# A minibinder against the copper chaperone PCu(A)C

The binder covers a surface of PCu(A)C, a copper chaperone from Alphaproteobacteria, that consists largely of β-strands rich in methionine and arginine, bordered by proline-containing loops. The 84-residue binder lays helices across this surface and pairs a short strand of its own with one of the target's.

Target sequence: MKAFHHAIVASSLSLAIAAPLLARDYVSGAITVAHPWARKTAQGQPTGGGFMVITNKGKADDRLIGGTTPIAAEVQIHTVSMDGGIMRMRRLVDGLPIAAGASVELRPGSYHLMFIGLKAPLQAGTTVPVTLQFQRAGQVRVEFAVQSMTANPGMPAMDRDHAPR

Starting binder: MSEEIKEIYRRIAKHGEKILIYLRDYYREARRKYGDSEEGVEAAYKDAMEFAMMLLIGLNKKEGVDEVEIPREVLKELMKEIDK

In silico complex, binder last:
Amino acid sequence: MKAFHHAIVASSLSLAIAAPLLARDYVSGAITVAHPWARKTAQGQPTGGGFMVITNKGKADDRLIGGTTPIAAEVQIHTVSMDGGIMRMRRLVDGLPIAAGASVELRPGSYHLMFIGLKAPLQAGTTVPVTLQFQRAGQVRVEFAVQSMTANPGMPAMDRDHAPR
Amino acid sequence: MSEEIKEIYRRIAKHGEKILIYLRDYYREARRKYGDSEEGVEAAYKDAMEFAMMLLIGLNKKEGVDEVEIPREVLKELMKEIDK
């Protein structure tokens, strides 16, 4: 059976890729990734941070296991805590649970992606391609918008310049 | 405690003074972002301390570091030193 003779699938994928370039949400099965962004980095900085909101609209639990990117040696998931006067940053080696029906926010001071062994600086106004790996949903290709240090992860970047004191 | 501070400075400083400048600039930006209320100042400390710990993990990646623990008082002293 010749399954590869139909070019229509390739054309549909091309159109889908072009259309999502204007949208910030990335959907794969029950998983939605919203507002993916990264802070810019300085020359020589070894790590970067990535942030997003993950929503599981399905009836089954999922888990963000990790990811890959061409711009760094490794992508890890981290959390931060303050306990007994000790600040602790720890890798989630077992991944980040995304319970059925839940939304999980990765933001400064909470969960985040860490890009370890950056191969080049992350420049404001560019994007970082990241392939996220979910236990159930599989791979989701996401473009993280590199923003200035003043960017508000929950709002459009333009509104951040007008935030009240 | 002073030996812990010296070790943190040593880890960062061997990658150049520009890394310390980046941490200072980040801290100052966090102060502007969160404002001058008691809650805002504390939020800026937490944000900048998290950034410092991310730098330490990245600077020590060849050692297989999956966790960094630093006493809060050591991190506060670091922020005071870099803001001079």

At the start, the binder's third helix lies over target residues P46, M87, M89 and M114, while its second helix reaches the target's R39 and M149. Binder residues 66 to 72 run beside the target's G85 to R91, joined by backbone hydrogen bonds.

All structures and binding effects described here come from computation, and none has been measured. Each round applies one or two swaps to the working design, the best binder up to that point, and is judged against it.

## 1. M53→I and L55→T

With M53→I and L55→T in its third helix, the binder is predicted to bind worse, so neither swap is kept. I53 still meets target M87 and M89 but loses R88, and T55 only grazes the target's P46, where leucine rested. Binder D66 also loses its salt bridge to target R91. Both new side chains are β-branched and may fit this helix less well, but their effects cannot be separated.

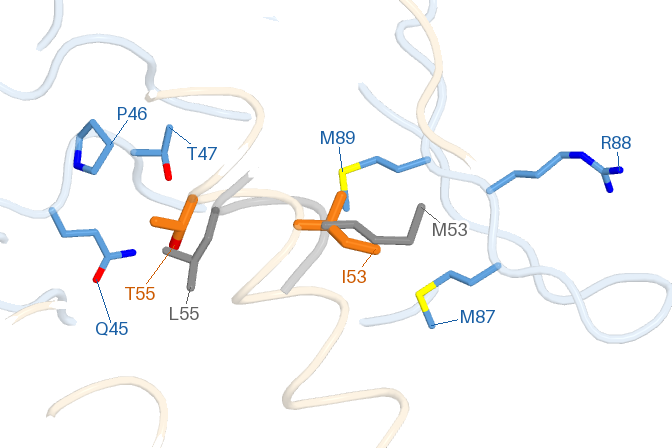
M53→I and L55→T near target P46, M87, R88 and M89, with old side chains in gray, new ones in orange and target residues in blue. Dashes in these pictures mark polar contacts in a single prediction; some don't hold up in repeat predictions, and the text doesn't count them.

## 2. E17→L and V68→A

The swaps E17→L, in the second helix, and V68→A, in the strand, are expected to reduce affinity and are dropped. Position 17 has no lasting target contact in either form, and A68 retains the backbone hydrogen bond to target M89. Elsewhere, binder E29 and L75 lose touch with target T150 and M87, respectively. Contacts at the swapped positions do not explain the result.

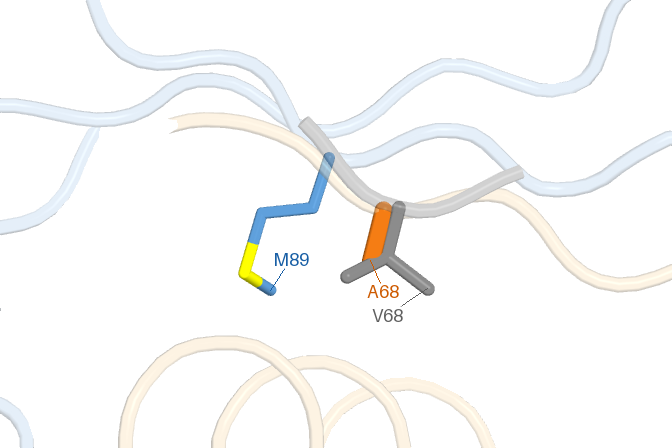
V68→A beside target M89.

## 3. Y26→N

Y26→N, in the second helix, leaves predicted binding about the same, and the starting binder remains the working design. Asparagine preserves the hydrogen bond to target R39 but gives up the ring's contacts with R39 and M149. Binder Y22 gains a hydrogen bond to the backbone of target Q45. The ring at position 26 appears dispensable here.

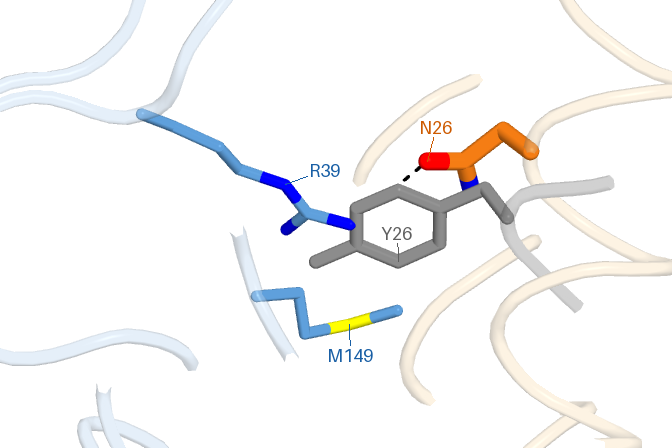
Y26→N with target R39 and M149.

## 4. F51→S and E67→Y

Combining F51→S in the third helix with E67→Y in the strand is expected to reduce affinity, and the pair is set aside. Serine loses phenylalanine's contact with target Q45 and only skims R39. Y67 stays against target R90 but, being uncharged, cannot replace glutamate's salt bridge to R88. Either loss could account for the decline.

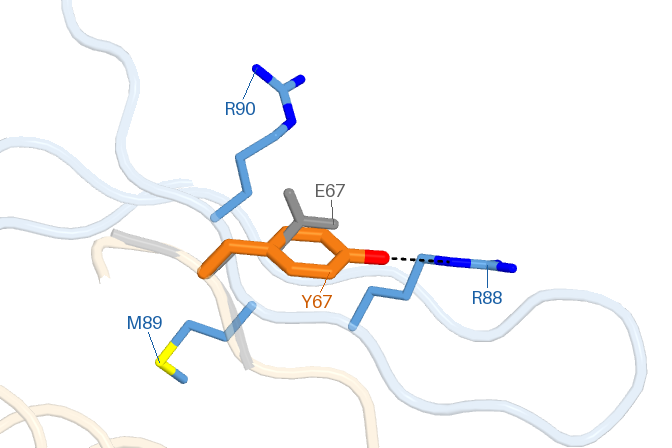
E67→Y alongside target R88, M89 and R90.

## 5. M53→L

A binder carrying only M53→L is predicted to bind better and becomes the working design. Leucine touches the same target residues as methionine: M87, R88 and M89. It favors helices and is less flexible than methionine, so it may fill this site at a lower entropic cost, while reaching R88 as the isoleucine of round 1 does not.

More distant shifts may also matter. Binder Y22 gains backbone hydrogen bonds to target G44 and Q45 and a contact with P46, although the losses include binder D66's salt bridge to target R91.

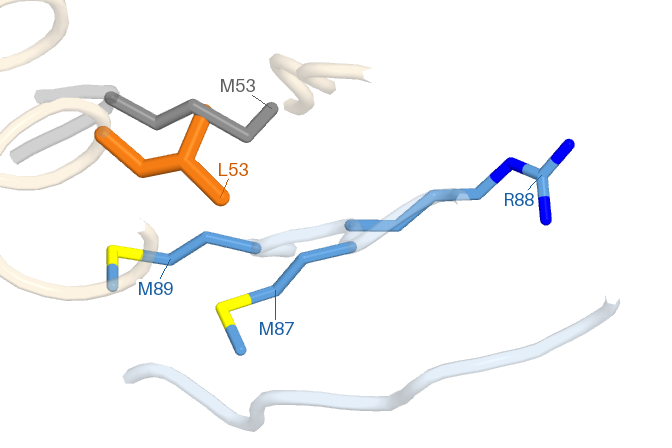
M53→L against target M87, R88 and M89.

## 6. I19→Y and Y22→I

Together, I19→Y and Y22→I in the second helix are expected to enhance affinity, and both are carried forward. Whereas I19 has no persistent target contact, Y19 lies against target P46. I22 touches only target Q45, surrendering tyrosine's wider contacts and hydrogen bonds along the A42 to P46 loop. The salt bridge from binder D66 to target R91 returns. Aromatic rings often stack well on proline, which may explain the gain, but neither swap is tested alone.

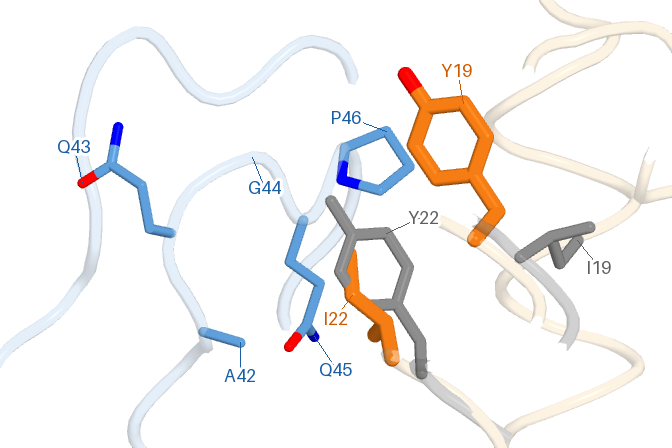
I19→Y and Y22→I beside the target loop from A42 to P46.

## 7. M49→L and R72→L

With M49→L in the third helix and R72→L in the fourth, the design is predicted to bind better, and both swaps join the working design. The direct partners are unchanged: L49 meets target M87, while L72 meets target M82 and keeps the backbone hydrogen bond to G85. Binder K46 gains contact with target M82, and binder P71 with target I86. Leucine plausibly suits this nonpolar patch, though each swap's share is unknown.

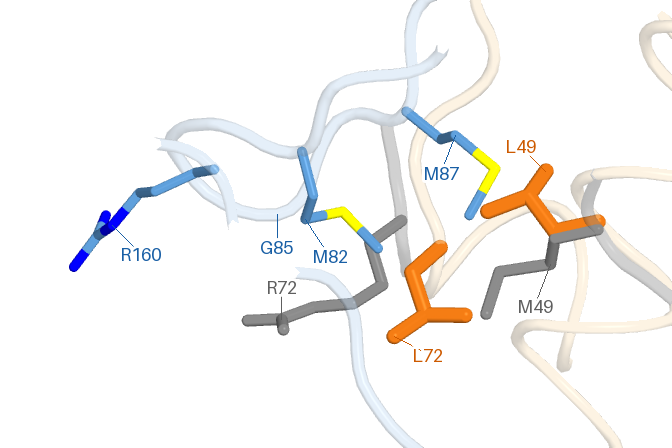
M49→L and R72→L near target M82, G85 and M87.

## 8. V68→E and P71→N

Predicted affinity hardly moves with the strand swaps V68→E and P71→N, which are not adopted. E68 maintains the hydrogen bond to target M89, as it is made through the backbone. N71 only brushes target I86, where proline sat closely, and binder L53 and L72 lose contact with target R88 and M82, respectively. The strand pairing seems able to accommodate some polar side chains.

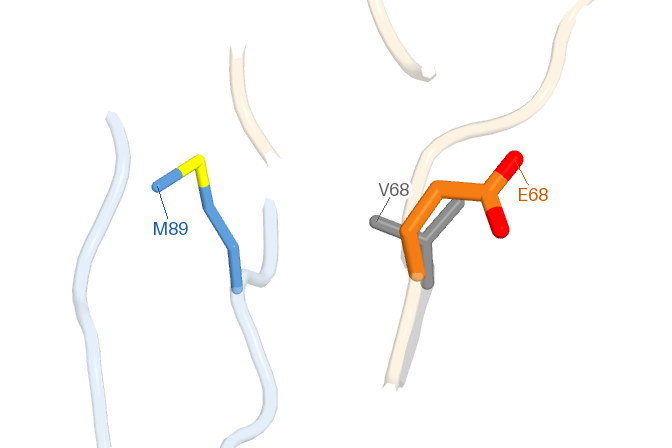
V68→E next to target M89.

## 9. K33→I and E69→T

K33→I in the second helix and E69→T in the strand are expected to leave affinity much as it is, so the working design stands. Isoleucine removes a positive charge near target R39 and contacts M149, T150 and A151, but forfeits lysine's hydrogen bond to the backbone of target N152. T69 still touches target I86 and R88, without the salt bridge. These changes may offset one another, or each may be minor.

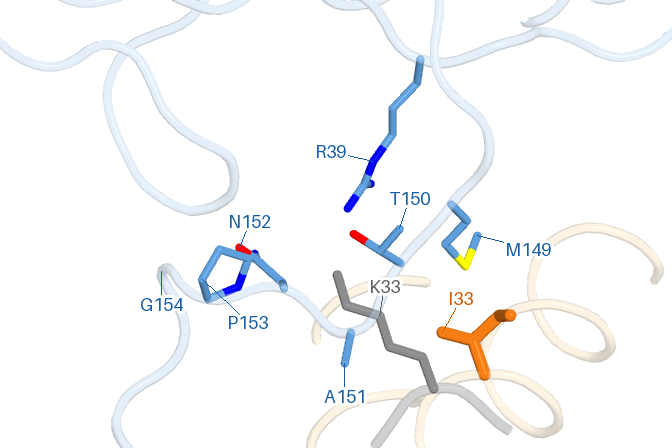
K33→I with target R39 and the stretch from M149 to G154.

## 10. K33→L

The single swap K33→L is predicted to bind about equally well and is not retained. Leucine rests against target M149 and T150, again removing both the like charge near target R39 and the hydrogen bond to N152. With position 69 untouched, this suggests that a nonpolar side chain at 33 brings no net benefit.

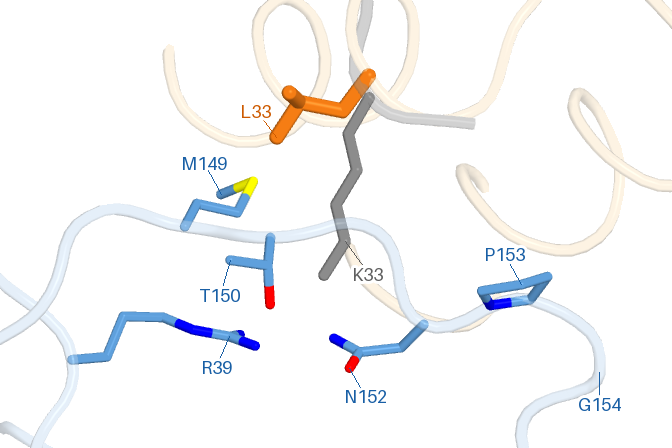
K33→L near target R39, M149, T150 and N152.

## 11. Y34→V

No appreciable change in affinity is expected from Y34→V in the second helix, and tyrosine stays. Its ring makes only glancing contact with target M155 and P156, whereas valine settles against P153. Binder A30 meanwhile loses touch with target M149. This loop contact appears to offer little overall.

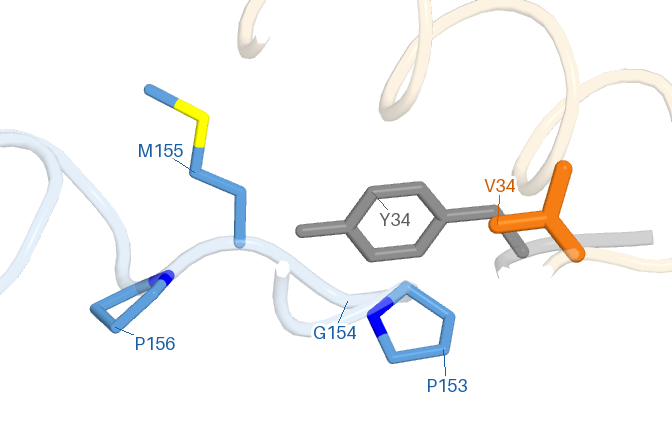
Y34→V beside target P153, G154, M155 and P156.

## 12. E69→L

On its own, E69→L has little effect on predicted binding and is not taken up. Leucine keeps the strand's contacts with target I86 and R88 but cannot form the salt bridge. Read with round 9, this suggests that the charge is optional, perhaps because water weakens an exposed ion pair.

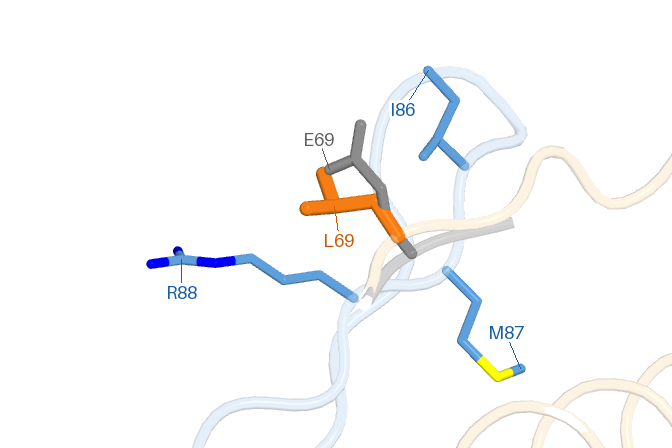
E69→L along target I86, M87 and R88.

## 13. K46→V and L72→Y

A variant with K46→V in the third helix and L72→Y in the fourth is predicted to bind worse and is discarded. The shorter valine loses lysine's contact with target M82. Y72 retains both target M82 and the backbone bond to G85, but neighboring binder P71 parts from target I86. Lost reach at 46 or added bulk at 72 could be responsible.

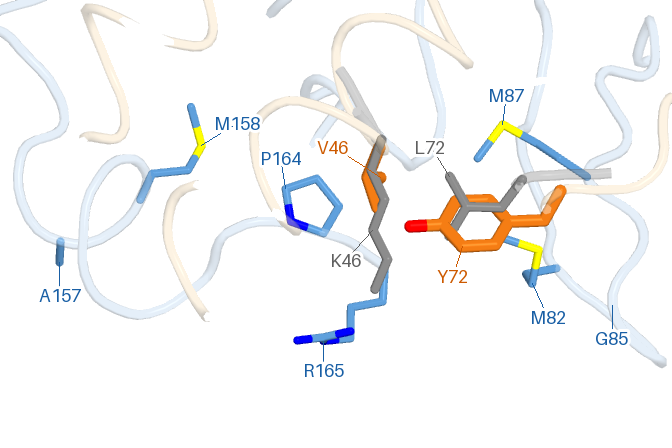
K46→V and L72→Y with target M82, G85, M87 and P164.

## 14. K61→A

Trimming a third-helix side chain with K61→A is expected neither to enhance nor to reduce affinity appreciably, and the working design keeps lysine. Alanine still contacts target I116, so lysine's length and charge appear unnecessary there. New contacts elsewhere, including a hydrogen bond from binder K33 to target N152, bring no evident advantage.

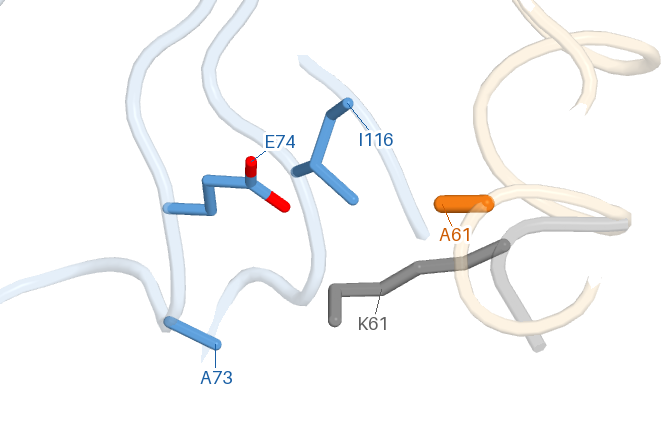
K61→A near target A73, E74 and I116.

## 15. K33→A and K61→A

When K33→A accompanies K61→A, predicted affinity is again about level, and neither is kept. The alanines maintain contact with target M149 and I116, respectively. Like isoleucine and leucine, A33 sheds both the charge near target R39 and the hydrogen bond to N152. Side-chain size seems to matter little at this position.

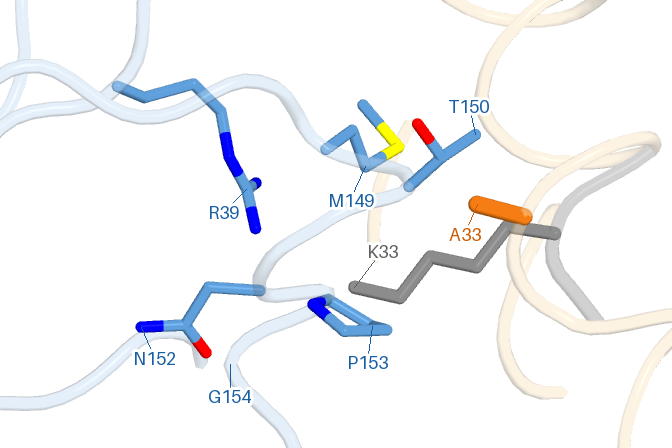
K33→A with target R39, M149 and N152.

## 16. E69→F and L72→K

The pair E69→F and L72→K is expected to reduce affinity sharply and is rejected. In the strand, F69 touches target I86 and R88 without a salt bridge. In the fourth helix, K72 keeps the backbone bond to target G85 but loses M82.

The salt bridge alone is an unlikely cause, given rounds 9 and 12, and the M82 contact also lapses in round 8 without a predicted penalty. A charge beside the nonpolar patch, which would fit round 7, or the bulk of F69 may matter more. The paired swaps leave this open.

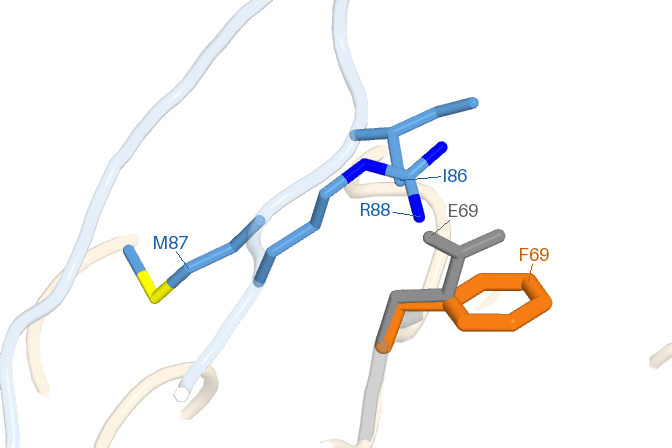
E69→F against target I86, M87 and R88.

## What the target asks of a binder

The best design overall is that of round 7. It carries I19→Y, Y22→I, M49→L, M53→L and R72→L, and is predicted to bind far better than the start.

Final binder: MSEEIKEIYRRIAKHGEKYLIILRDYYREARRKYGDSEEGVEAAYKDALEFALMLLIGLNKKEGVDEVEIPLEVLKELMKEIDK

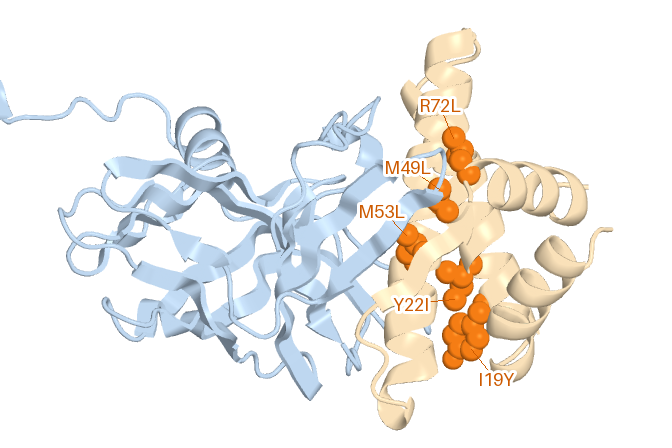
The whole final complex, with the target in pale blue, the binder in pale orange and side chains that differ from the start as orange spheres.

The predictions favor a nonpolar helical face over the target's methionines, with binder L49, L53, M54 and I57 covering target M87, M89 and M114. Leucine at 53 has the clearest support, being the only gain isolated by a single swap. Leucines at 49 and 72 are favored as a pair, as are tyrosine at 19 and isoleucine at 22. Binder Y19, L55 and L59 gather around target P46.

Backbone hydrogen bonds from binder positions 66, 68, 70 and 72 hold the target's R91, M89, M87 and G85, while binder D47 and D66 supply negative charges for target R39 and R91. Binder positions 26, 33, 34 and 61 tolerate the replacements tried, and 69 accepts threonine or leucine.

The combinations to avoid, on these predictions, are β-branched residues at 53 and 55, leucine at 17 with alanine at 68, serine at 51 with tyrosine at 67, valine at 46 with tyrosine at 72 and, above all, phenylalanine at 69 with lysine at 72. Each is known only as a pair. Overall, the predictions favor a binder that preserves the strand pairing and meets the target's methionine-rich surface with leucines.